# Mutations in a minibinder against a short chain dehydrogenase

The target is a short chain dehydrogenase from Hypocreomycetidae.

Target sequence, which may be one domain of the protein: MENTSGDLQLQFDGRVAAITGGAQGMGREHAILLGKRGARIVVNDLDGEGAESTAEAIRVAGGEAVVVHGSIAQKEVAQTVVEVAIATWGRIDIVINNAGIEIKKPFLDFTDEDFSRMMAVHVWGSWMLTQLAWPHMRKQKYGRVLMVLSATIAGMPGYAAYTVAKGALFGLGRTLAVEGQADGITVNMFGPFANTAMARQIDAR

Starting binder sequence: MILGRKELNDKYVVFFVENSEGRQAYVVSKEDREEVRRSGGNDPRLLRRLQSKVKFTEEEKKEFMDIYLLLALKR

Backbone model:
């Protein structure tokens, strides 16, 4: 068991997690991490082969995973993610809103379509998936929602649309954290301006 | 209050605490472990000061972020 000390166990046995953007990068790594710690994983990504690679890595490690191929910007895909979690394991406990795209351009070079795509994948996708999972989390009196933010929110040339999208997720996450309290649902932001020791270190550079 | 700890590597340890700022995770050098224990995890200014001494490699930064993720999902 590579993931625990004798003082604290960070295990997720019996939990079902949906992770968007799970074919590569942080999404893949976190899906595998949770799977190794006993969570059952729905891996969503537009890259179906990459998502299946992630699911297979989880299964090789002894875990359980299923794939939902498609863009989280489509409501039908977000519906399928929740439905598959329920049909396969009877619950959905954890939603990690990690899917995103990056478009880097000088501010004046962004098109309306660039902006719309950023909002659709980051913001609309996270909204839909979280809203669809929410009734299940309420009924369970347990839910964990993570909004994946970025260090670029502190300001980085070329990331205007990305920064807007991530700012919207911050606002949504703060409101939902308040609304979820009574039902055992927590909503956290994963990124540099969380009030934690890690966030302070990142801000200081 | 110290909720638990986890060694990150041969240099650093992560403390999970609950104090006046809520549930938090801090990384400190192993040589500072006793100072954290004496505080009971109840002194956020101390914890931040001890953590400010830590200089992560990129690999260590990633390992800590993974632990922080797991903590956020358990809370």
């Amino acid at each position: 068991m590579e993931n625990t000390s004798g003082d604290l166990q960070l295990q997720f046995d019996g939990r079902v997690a949906a992770i968007t953007g799970g074919a590569q990068g942080m999404g893949r790594e976190h899906a595998i991490l949770l799977g190794k710690r006993g969570a059952r994983i729905v891996v969503n990504d537009l890259d179906g082969e990459g998502a299946e690679s992630t699911a297979e890595a989880i299964r090789v490690a002894g875990g359980e995973a299923v794939v939902v191929h498609g863009s989280i910007a489509q409501k039908e895909v977000a519906q399928t993610v929740v439905e598959v979690a329920i049909a396969t394991w009877g619950r959905i406990d954890i939603v990690i809103n990690n899917a995103g795209i990056e478009i880097k351009k000088p501010f004046l070079d962004f098109t309306d379509e660039d902006f719309s795509r950023m909002m659709a994948v980051h913001v609309w996708g996270s909204w839909m998936l979280t809203q669809l999972a929410w009734p299940h989390m309420r009924k369970q009196k347990y839910g964990r929602v993570l909004m994946v933010l970025s260090a670029t929110i502190a300001g980085m040339p070329g990331y205007a649309a990305y920064t807007v999208a991530k700012g919207a997720l911050f606002g949504l996450g703060r409101t939902l954290a308040v609304e979820g309290q009574a039902d055992g649902i927590t909503v956290n932001m994963f990124g540099p301006f969380a009030n934690t020791a890690m966030a302070r270190q990142i801000d200081a550079r | 209050m110290i909720l638990g700890r986890k060694e990150l590597n041969d240099k650093y340890v992560v403390f999970f605490v609950e104090n006046s700022e809520g549930r938090q995770a801090y990384v400190v050098s192993k040589e500072d472990r006793e100072e954290v224990r004496r505080s009971g995890g109840n002194d956020p200014r101390l914890l931040r000061r001890l953590q400010s001494k830590v200089k992560f490699t990129e690999e260590e930064k990633k390992e800590f972020m993974d632990i922080y993720l797991l903590l956020a999902l358990k809370r």

All structures and effects here are computed rather than measured, with each effect obtained by comparing how predicted interfaces score.

1. Problem: How does the starting binder respond to Ala25Trp/Leu70Met, in its third strand and third helix? Solution: The pair is predicted to impair binding. Binder Leu70 originally rests against target Leu10, Phe12, Leu33 and Arg37, while binder Ala25 has no consistent partner. The variant cannot be placed reliably on the target, so its contacts are unknown. Flexible methionine may fit less well, or bulky tryptophan may disturb the fold, but neither can be blamed alone. The starting design remains the running best.

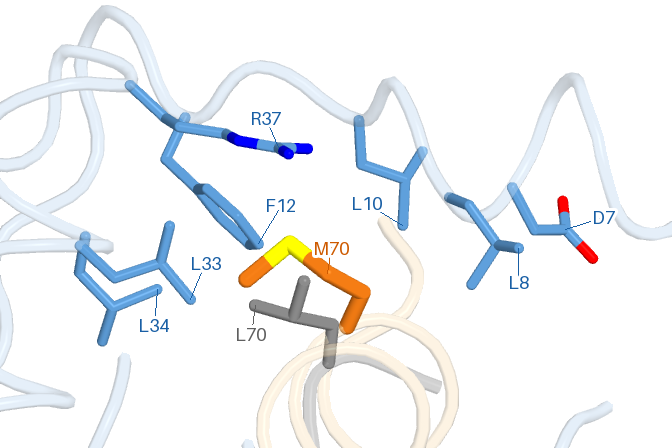
Binder Leu70Met is shown with the old side chain in gray, the new one in orange, and target residues including Leu10, Phe12, Leu33 and Arg37 in blue. The close-ups each come from a single predicted structure, whose polar contacts are dashed; the text follows the consensus of the predictions, so the two can differ.

2. Problem: What does Leu69Lys do in the binder's third helix? Solution: The modelled interaction gets much weaker, and the mutation is dropped. Leucine lies against target His30, Leu146 and Phe190, whereas the lysine variant has no dependable predicted arrangement. A likely reason is the cost of taking a charged amino group out of water and into a largely nonpolar site.

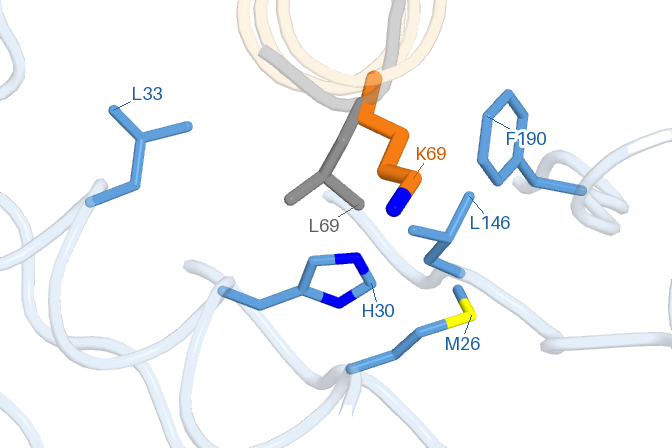
Binder Leu69Lys appears with target Met26, His30, Leu33, Leu146 and Phe190.

3. Problem: How does Lys74Tyr, at the end of the same binder helix, fare? Solution: It is predicted to improve binding and becomes the running best. Lysine touches target Leu10 and Phe12 and hydrogen-bonds to the backbone of target Gln11. Tyrosine keeps the nonpolar contacts without that bond. The binder also shifts, and its Asp66 loses a hydrogen bond to target His30. An aromatic ring may cover this hydrophobic patch well enough to outweigh those losses.

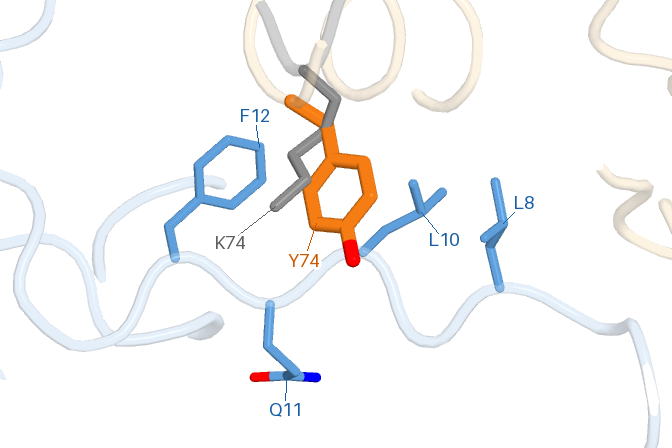
Target Leu8, Leu10, Gln11 and Phe12 are drawn around binder Lys74Tyr.

4. Problem: With Tyr74 in place, what follows from Gln51Val/Leu73Gln, in the binder's second and third helices? Solution: This variant scores far below the running best and is set aside. Binder Leu73 sits among target Phe12, Leu34, Ile94 and Leu146, with its backbone hydrogen-bonded to target Tyr142. Binder Gln51 has no lasting contact. No trustworthy complex emerges for the variant. A polar amide in the leucine's hydrophobic pocket is the likelier cause, although this pair does not isolate it.

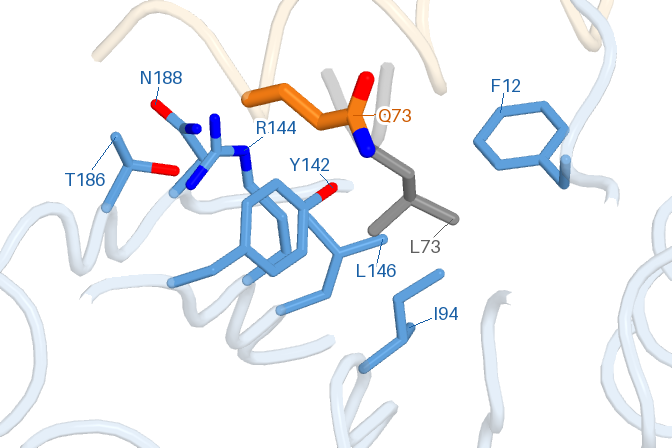
Binder Leu73Gln is overlaid on the earlier design's pose, with target residues including Phe12, Ile94, Tyr142 and Leu146.

5. Problem: What happens when the binder carries Leu73Asp as its only new mutation? Solution: It is predicted to be severely damaging, so leucine stays. The model can no longer settle on a placement for the binder. Aspartate is shorter than leucine and negatively charged, and the side chains of target Phe12, Leu34, Ile94 and Leu146 offer nothing to balance that charge. The result supports the inference that this pocket needs a nonpolar occupant.

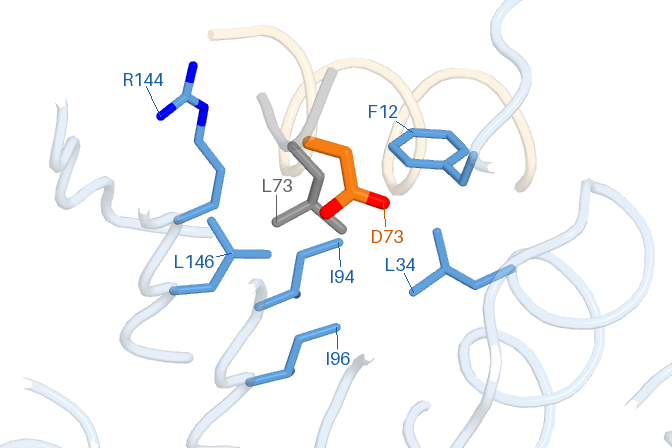
Binder Leu73Asp is laid onto the earlier design's pose beside target Phe12, Leu34, Ile94, Ile96, Arg144 and Leu146.

6. Problem: What is the effect of Arg48Asn in the binder's second helix? Solution: Predicted binding is about the same, and the running best stands. Neither arginine nor asparagine holds a consistent contact with the target here. Although the binder's placement changes, the long, positively charged side chain appears dispensable.

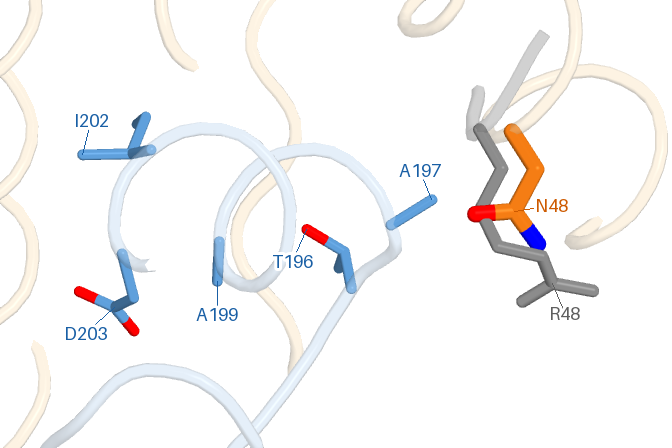
Binder Arg48Asn is shown with target Thr196, Ala197, Ala199, Ile202 and Asp203.

7. Problem: How does Arg5Tyr/Leu69Phe, in the binder's first strand and third helix, compare? Solution: The pair is predicted to boost binding, and both mutations are carried forward. Binder Phe69 retains leucine's contacts with target His30, Leu146 and Phe190 and also reaches target Leu33, Leu34 and Ile96, suggesting a better-filled pocket. Binder Tyr5 gives up arginine's hydrogen bond to the backbone of target Ser5. It keeps the backbone pairing with target Leu8, adds pairing with target Gly6, and leans on target Gly6 and Asp7. As the binder shifts, its Ala72 backbone bonds to target Asn188. Either mutation, or both, could supply the gain.

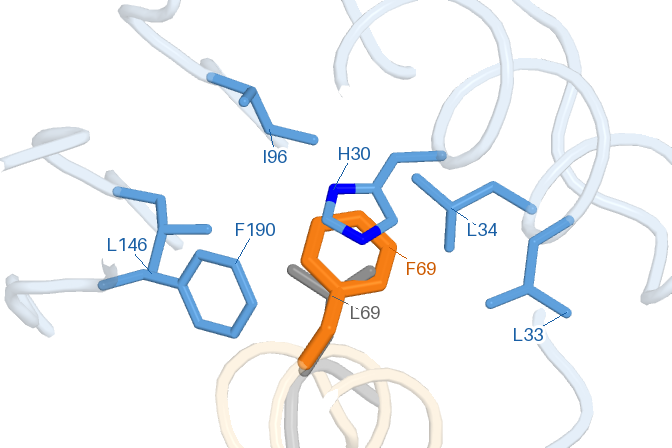
Target His30, Leu33, Leu34, Ile96, Leu146 and Phe190 are drawn around binder Leu69Phe.

8. Problem: What does Arg23Tyr do in the binder's third strand? Solution: It is predicted to diminish binding and is not kept. Neither side chain engages the target consistently. The binder moves, bringing its Lys61 against target Ile202 and breaking the hydrogen bond from its Leu73 backbone to target Tyr142. The effect may be indirect, since contacts at the mutated position do not explain it.

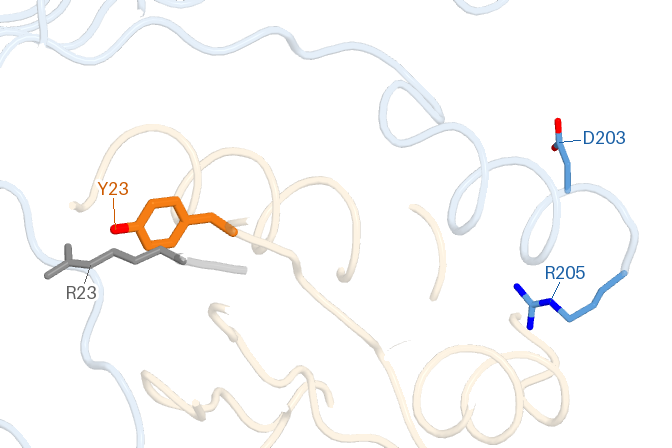
Binder Arg23Tyr appears with target Asp203 and Arg205.

9. Problem: Where does Lys6Arg, in the binder's first strand, rank? Solution: It scores about level with the running best, which keeps lysine. Both residues form a salt bridge with target Asp7 and a hydrogen bond to the backbone of target Leu8. Arginine loses the contact with target Leu10 and approaches the similarly charged target Arg37, while binder Gln51 gains contact with target Met198. Preserving the positive charge and its bonds may explain why little changes overall.

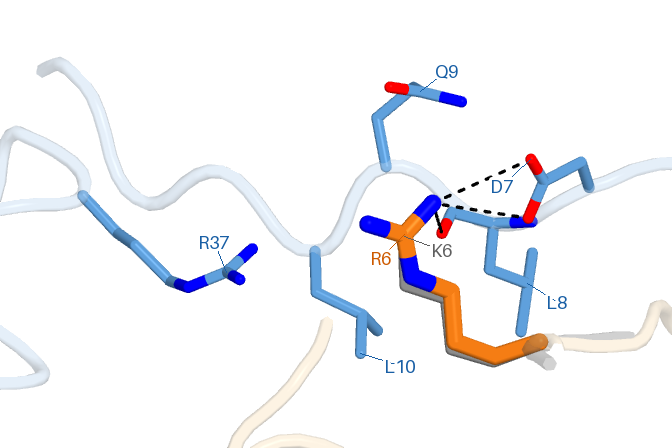
Binder Lys6Arg is shown beside target Asp7, Leu8, Gln9, Leu10 and Arg37.

10. Problem: What comes of Ile2Tyr, near the binder's amino terminus? Solution: The mutation is predicted to be tolerated, with no advantage, and is not adopted. Isoleucine only grazes target Ser5, and tyrosine just brushes target Asn3 and Ser5. Elsewhere, binder Phe69 loses touch with target Leu33, and binder Leu71 with target Leu10. The position seems too peripheral for a larger ring to help.

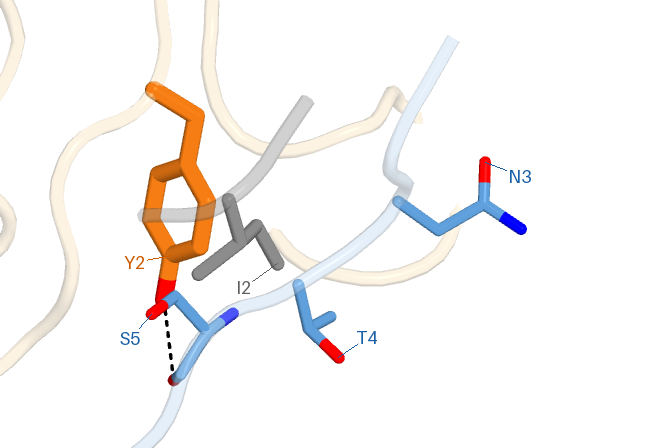
Target Asn3, Thr4 and Ser5 are drawn with binder Ile2Tyr.

11. Problem: How does Phe64Leu in the binder's third helix affect the design? Solution: The modelled interaction holds roughly steady, and the running best is unchanged. Phenylalanine touches target Ala199, while the smaller leucine finds no regular partner. Binder Tyr68 also loses its contact with target Phe190. These contacts apparently contribute little in this setting.

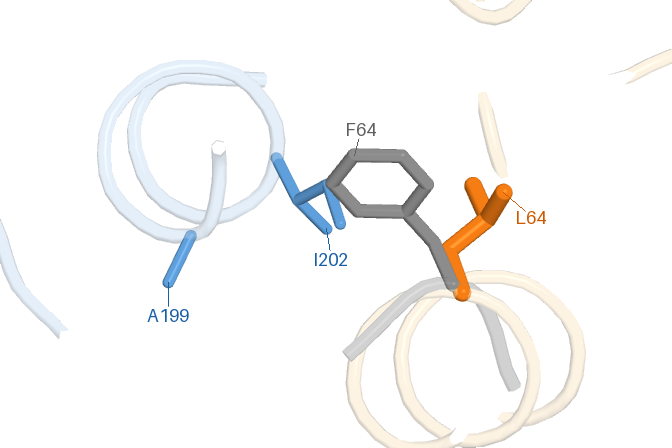
Binder Phe64Leu appears beside target Ala199 and Ile202.

12. Problem: What is the result of Arg75Phe at the binder's carboxyl terminus? Solution: The modelled interaction gets much stronger, making this the running best. Arginine's contact is a backbone hydrogen bond to target Arg144. Phenylalanine lies against target Leu8 and bonds through its backbone to target Thr186. The binder repositions, so that its Tyr74 backbone bonds to target Arg144, its Asp66 bonds to target His30 again, and its Phe56 meets target Met198. Binder Tyr5 loses its backbone pairing with target Gly6, binder Phe16 leaves target Leu8, and binder Lys62 loses its salt bridge with target Glu29. The ring plausibly gives the tail a hydrophobic anchor, though the wider rearrangement may also contribute.

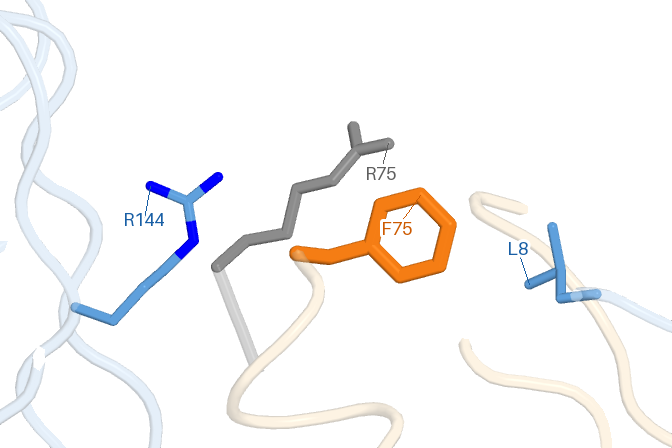
Binder Arg75Phe is shown with target Leu8 and Arg144, with the old binder laid onto the new pose.

13. Problem: With Phe75 carried forward, what does Glu21Asp do in a binder loop? Solution: Predicted binding hardly moves, so glutamate stays. Both acidic residues make only glancing contact with target Arg174, which may be why their length matters little. The salt bridge between binder Lys62 and target Glu29 returns without an evident benefit.

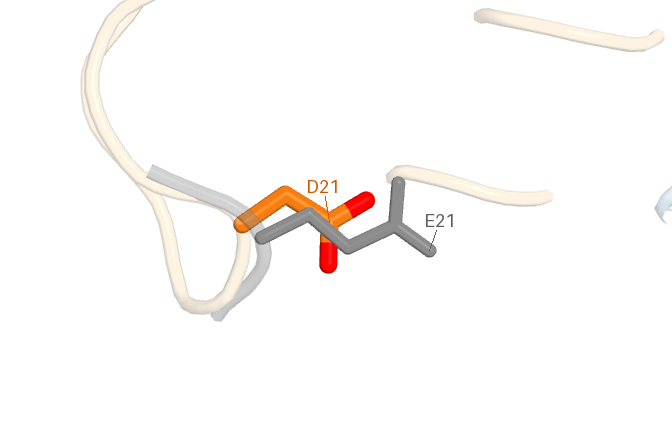
Binder Glu21Asp is shown with no target residue close enough to be drawn.

14. Problem: How does Asp66Asn fare in the binder's third helix? Solution: It is predicted to be neutral, and the running best keeps aspartate. Either residue hydrogen-bonds to target His30 and rests against target Leu33. An amide of similar size preserves these interactions, so the negative charge appears unnecessary.

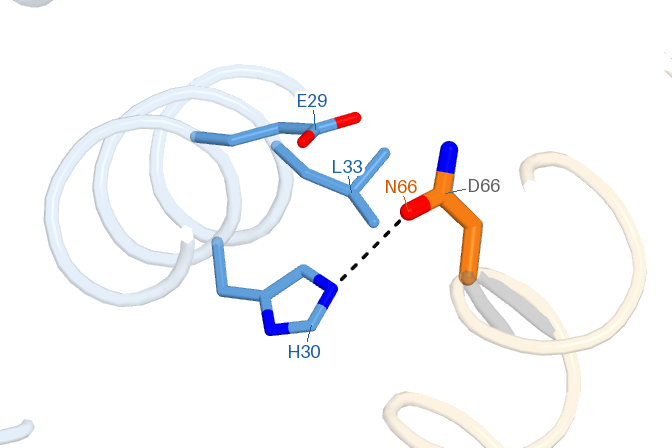
Target Glu29, His30 and Leu33 are drawn around binder Asp66Asn.

15. Problem: What follows from Leu73Tyr in the same binder helix? Solution: It is predicted to impair binding greatly and is discarded. Leucine now contacts target Phe12, Leu34, Ile94, Ile96 and Leu146. Tyrosine keeps most of these and hydrogen-bonds to target His30, but loses target Ile94 and the backbone bond to target Arg144. Binder Asp66 loses its own bond to target His30, and binder Phe69 trades target Leu34 and Ile96 for target Met26. New contacts from binder Phe56 to target Gln201 and from the binder's Phe75 backbone to target Arg144 do not compensate. The large, polar-tipped ring probably crowds the pocket and displaces its neighbor.

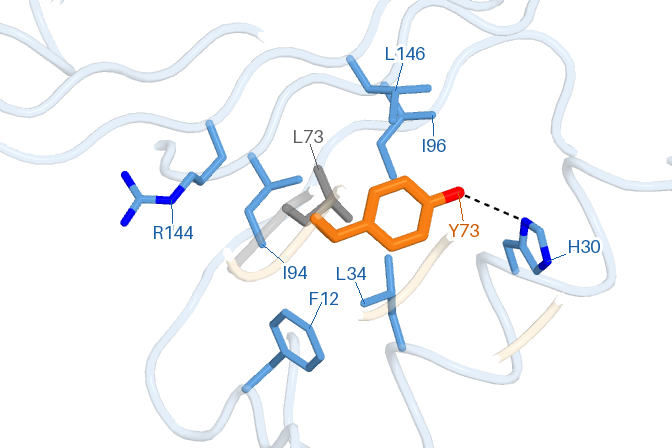
Binder Leu73Tyr appears among target Phe12, His30, Leu34, Ile94, Ile96, Arg144 and Leu146.

16. Problem: Where does Met65Val, also in the binder's third helix, rank? Solution: It scores about even with the running best and is not retained. Methionine touches target Phe190, whereas the shorter valine touches target Pro192. Binder Gln24 and Gln51 gain hydrogen bonds to target Asn195 and Thr196, respectively. Binder Arg48 meets target Ala199, while binder Phe56 leaves target Met198. These gains and losses may offset one another.

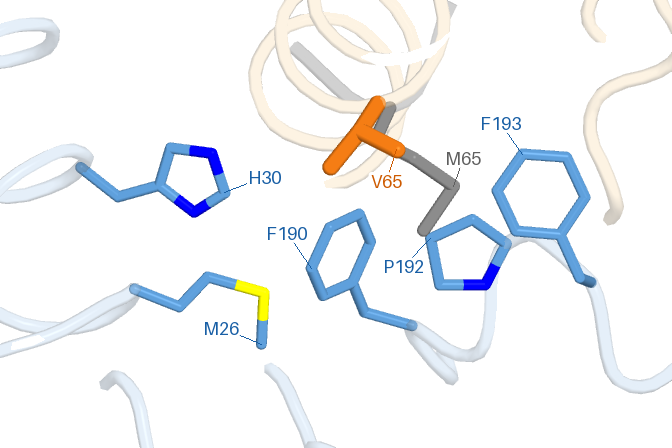
Binder Met65Val is shown with target Met26, His30, Phe190, Pro192 and Phe193.

17. Problem: What is the effect of Lys55Val, in the loop before the binder's third helix? Solution: The modelled interaction is essentially unchanged, and lysine stays. Neither residue keeps up a contact with the target, which fits the indifference to exchanging a charged side chain for a small nonpolar one.

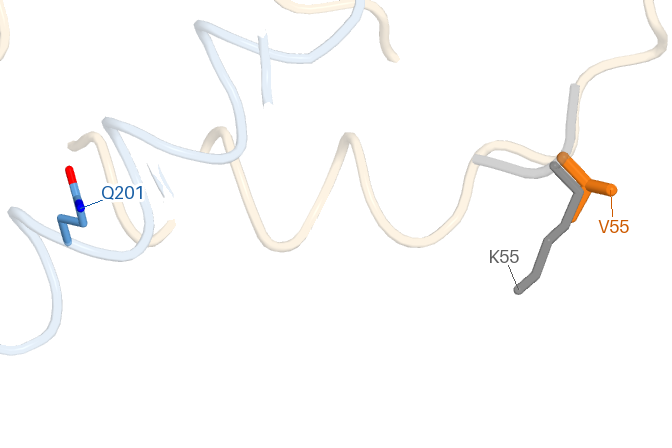
Binder Lys55Val is drawn with target Gln201.

The overall best is variant 12, which carries Arg5Tyr/Leu69Phe/Lys74Tyr/Arg75Phe. It scores far above the starting design, and its interface is predicted with confidence.

Final binder sequence: MILGYKELNDKYVVFFVENSEGRQAYVVSKEDREEVRRSGGNDPRLLRRLQSKVKFTEEEKKEFMDIYFLLALYF

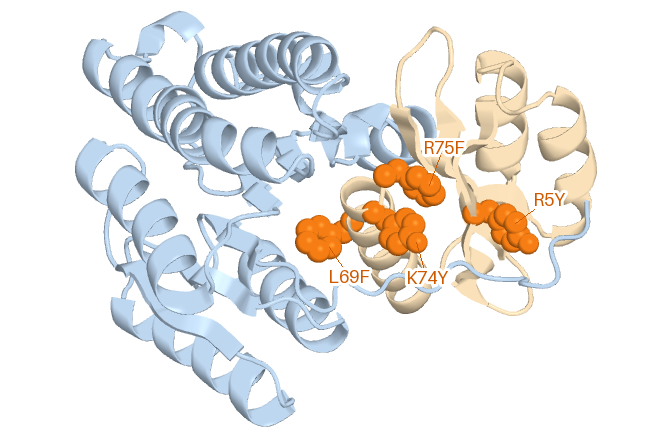
The whole final complex shows the target in pale blue and the binder in pale orange, with side chains that differ from the start as orange spheres.

Against this target, the predictions favor a binder whose third helix and tail present a closely fitted hydrophobic surface. Binder positions 69 and 73 are central. Position 69 suits a large nonpolar residue facing target His30, Leu34, Ile96, Leu146 and Phe190. Phenylalanine reaches more of that site than leucine, although its predicted advantage appears only together with binder Tyr5. Position 73 favors leucine in the pocket formed by target Phe12, Leu34, Ile94, Ile96 and Leu146, where both size and nonpolar character seem to matter.

Around this core, the predictions favor aromatic residues over the original basic ones at binder positions 74 and 75, with tyrosine against target Leu10 and Phe12 and phenylalanine against target Leu8. Binder Leu70 adjoins that patch and is reasonable to retain, though its mutation is never examined alone. The backbone of binder residues 72 to 75 adds hydrogen bonds to target Arg144, Thr186 and Asn188.

The supporting positions allow more choice. The binder's first strand runs along target Ser5 to Leu8, and either lysine or arginine at binder position 6 pairs with target Asp7. Binder position 66 accepts aspartate or asparagine as a partner for target His30, and binder position 65 accepts methionine or valine. The mutations at binder positions 2, 21, 48, 55 and 64 make little predicted difference. The predictions argue against lysine at binder position 69, against charged, polar or oversized residues at 73, and against tyrosine in place of binder Arg23, even though that position has no consistent contact with the target.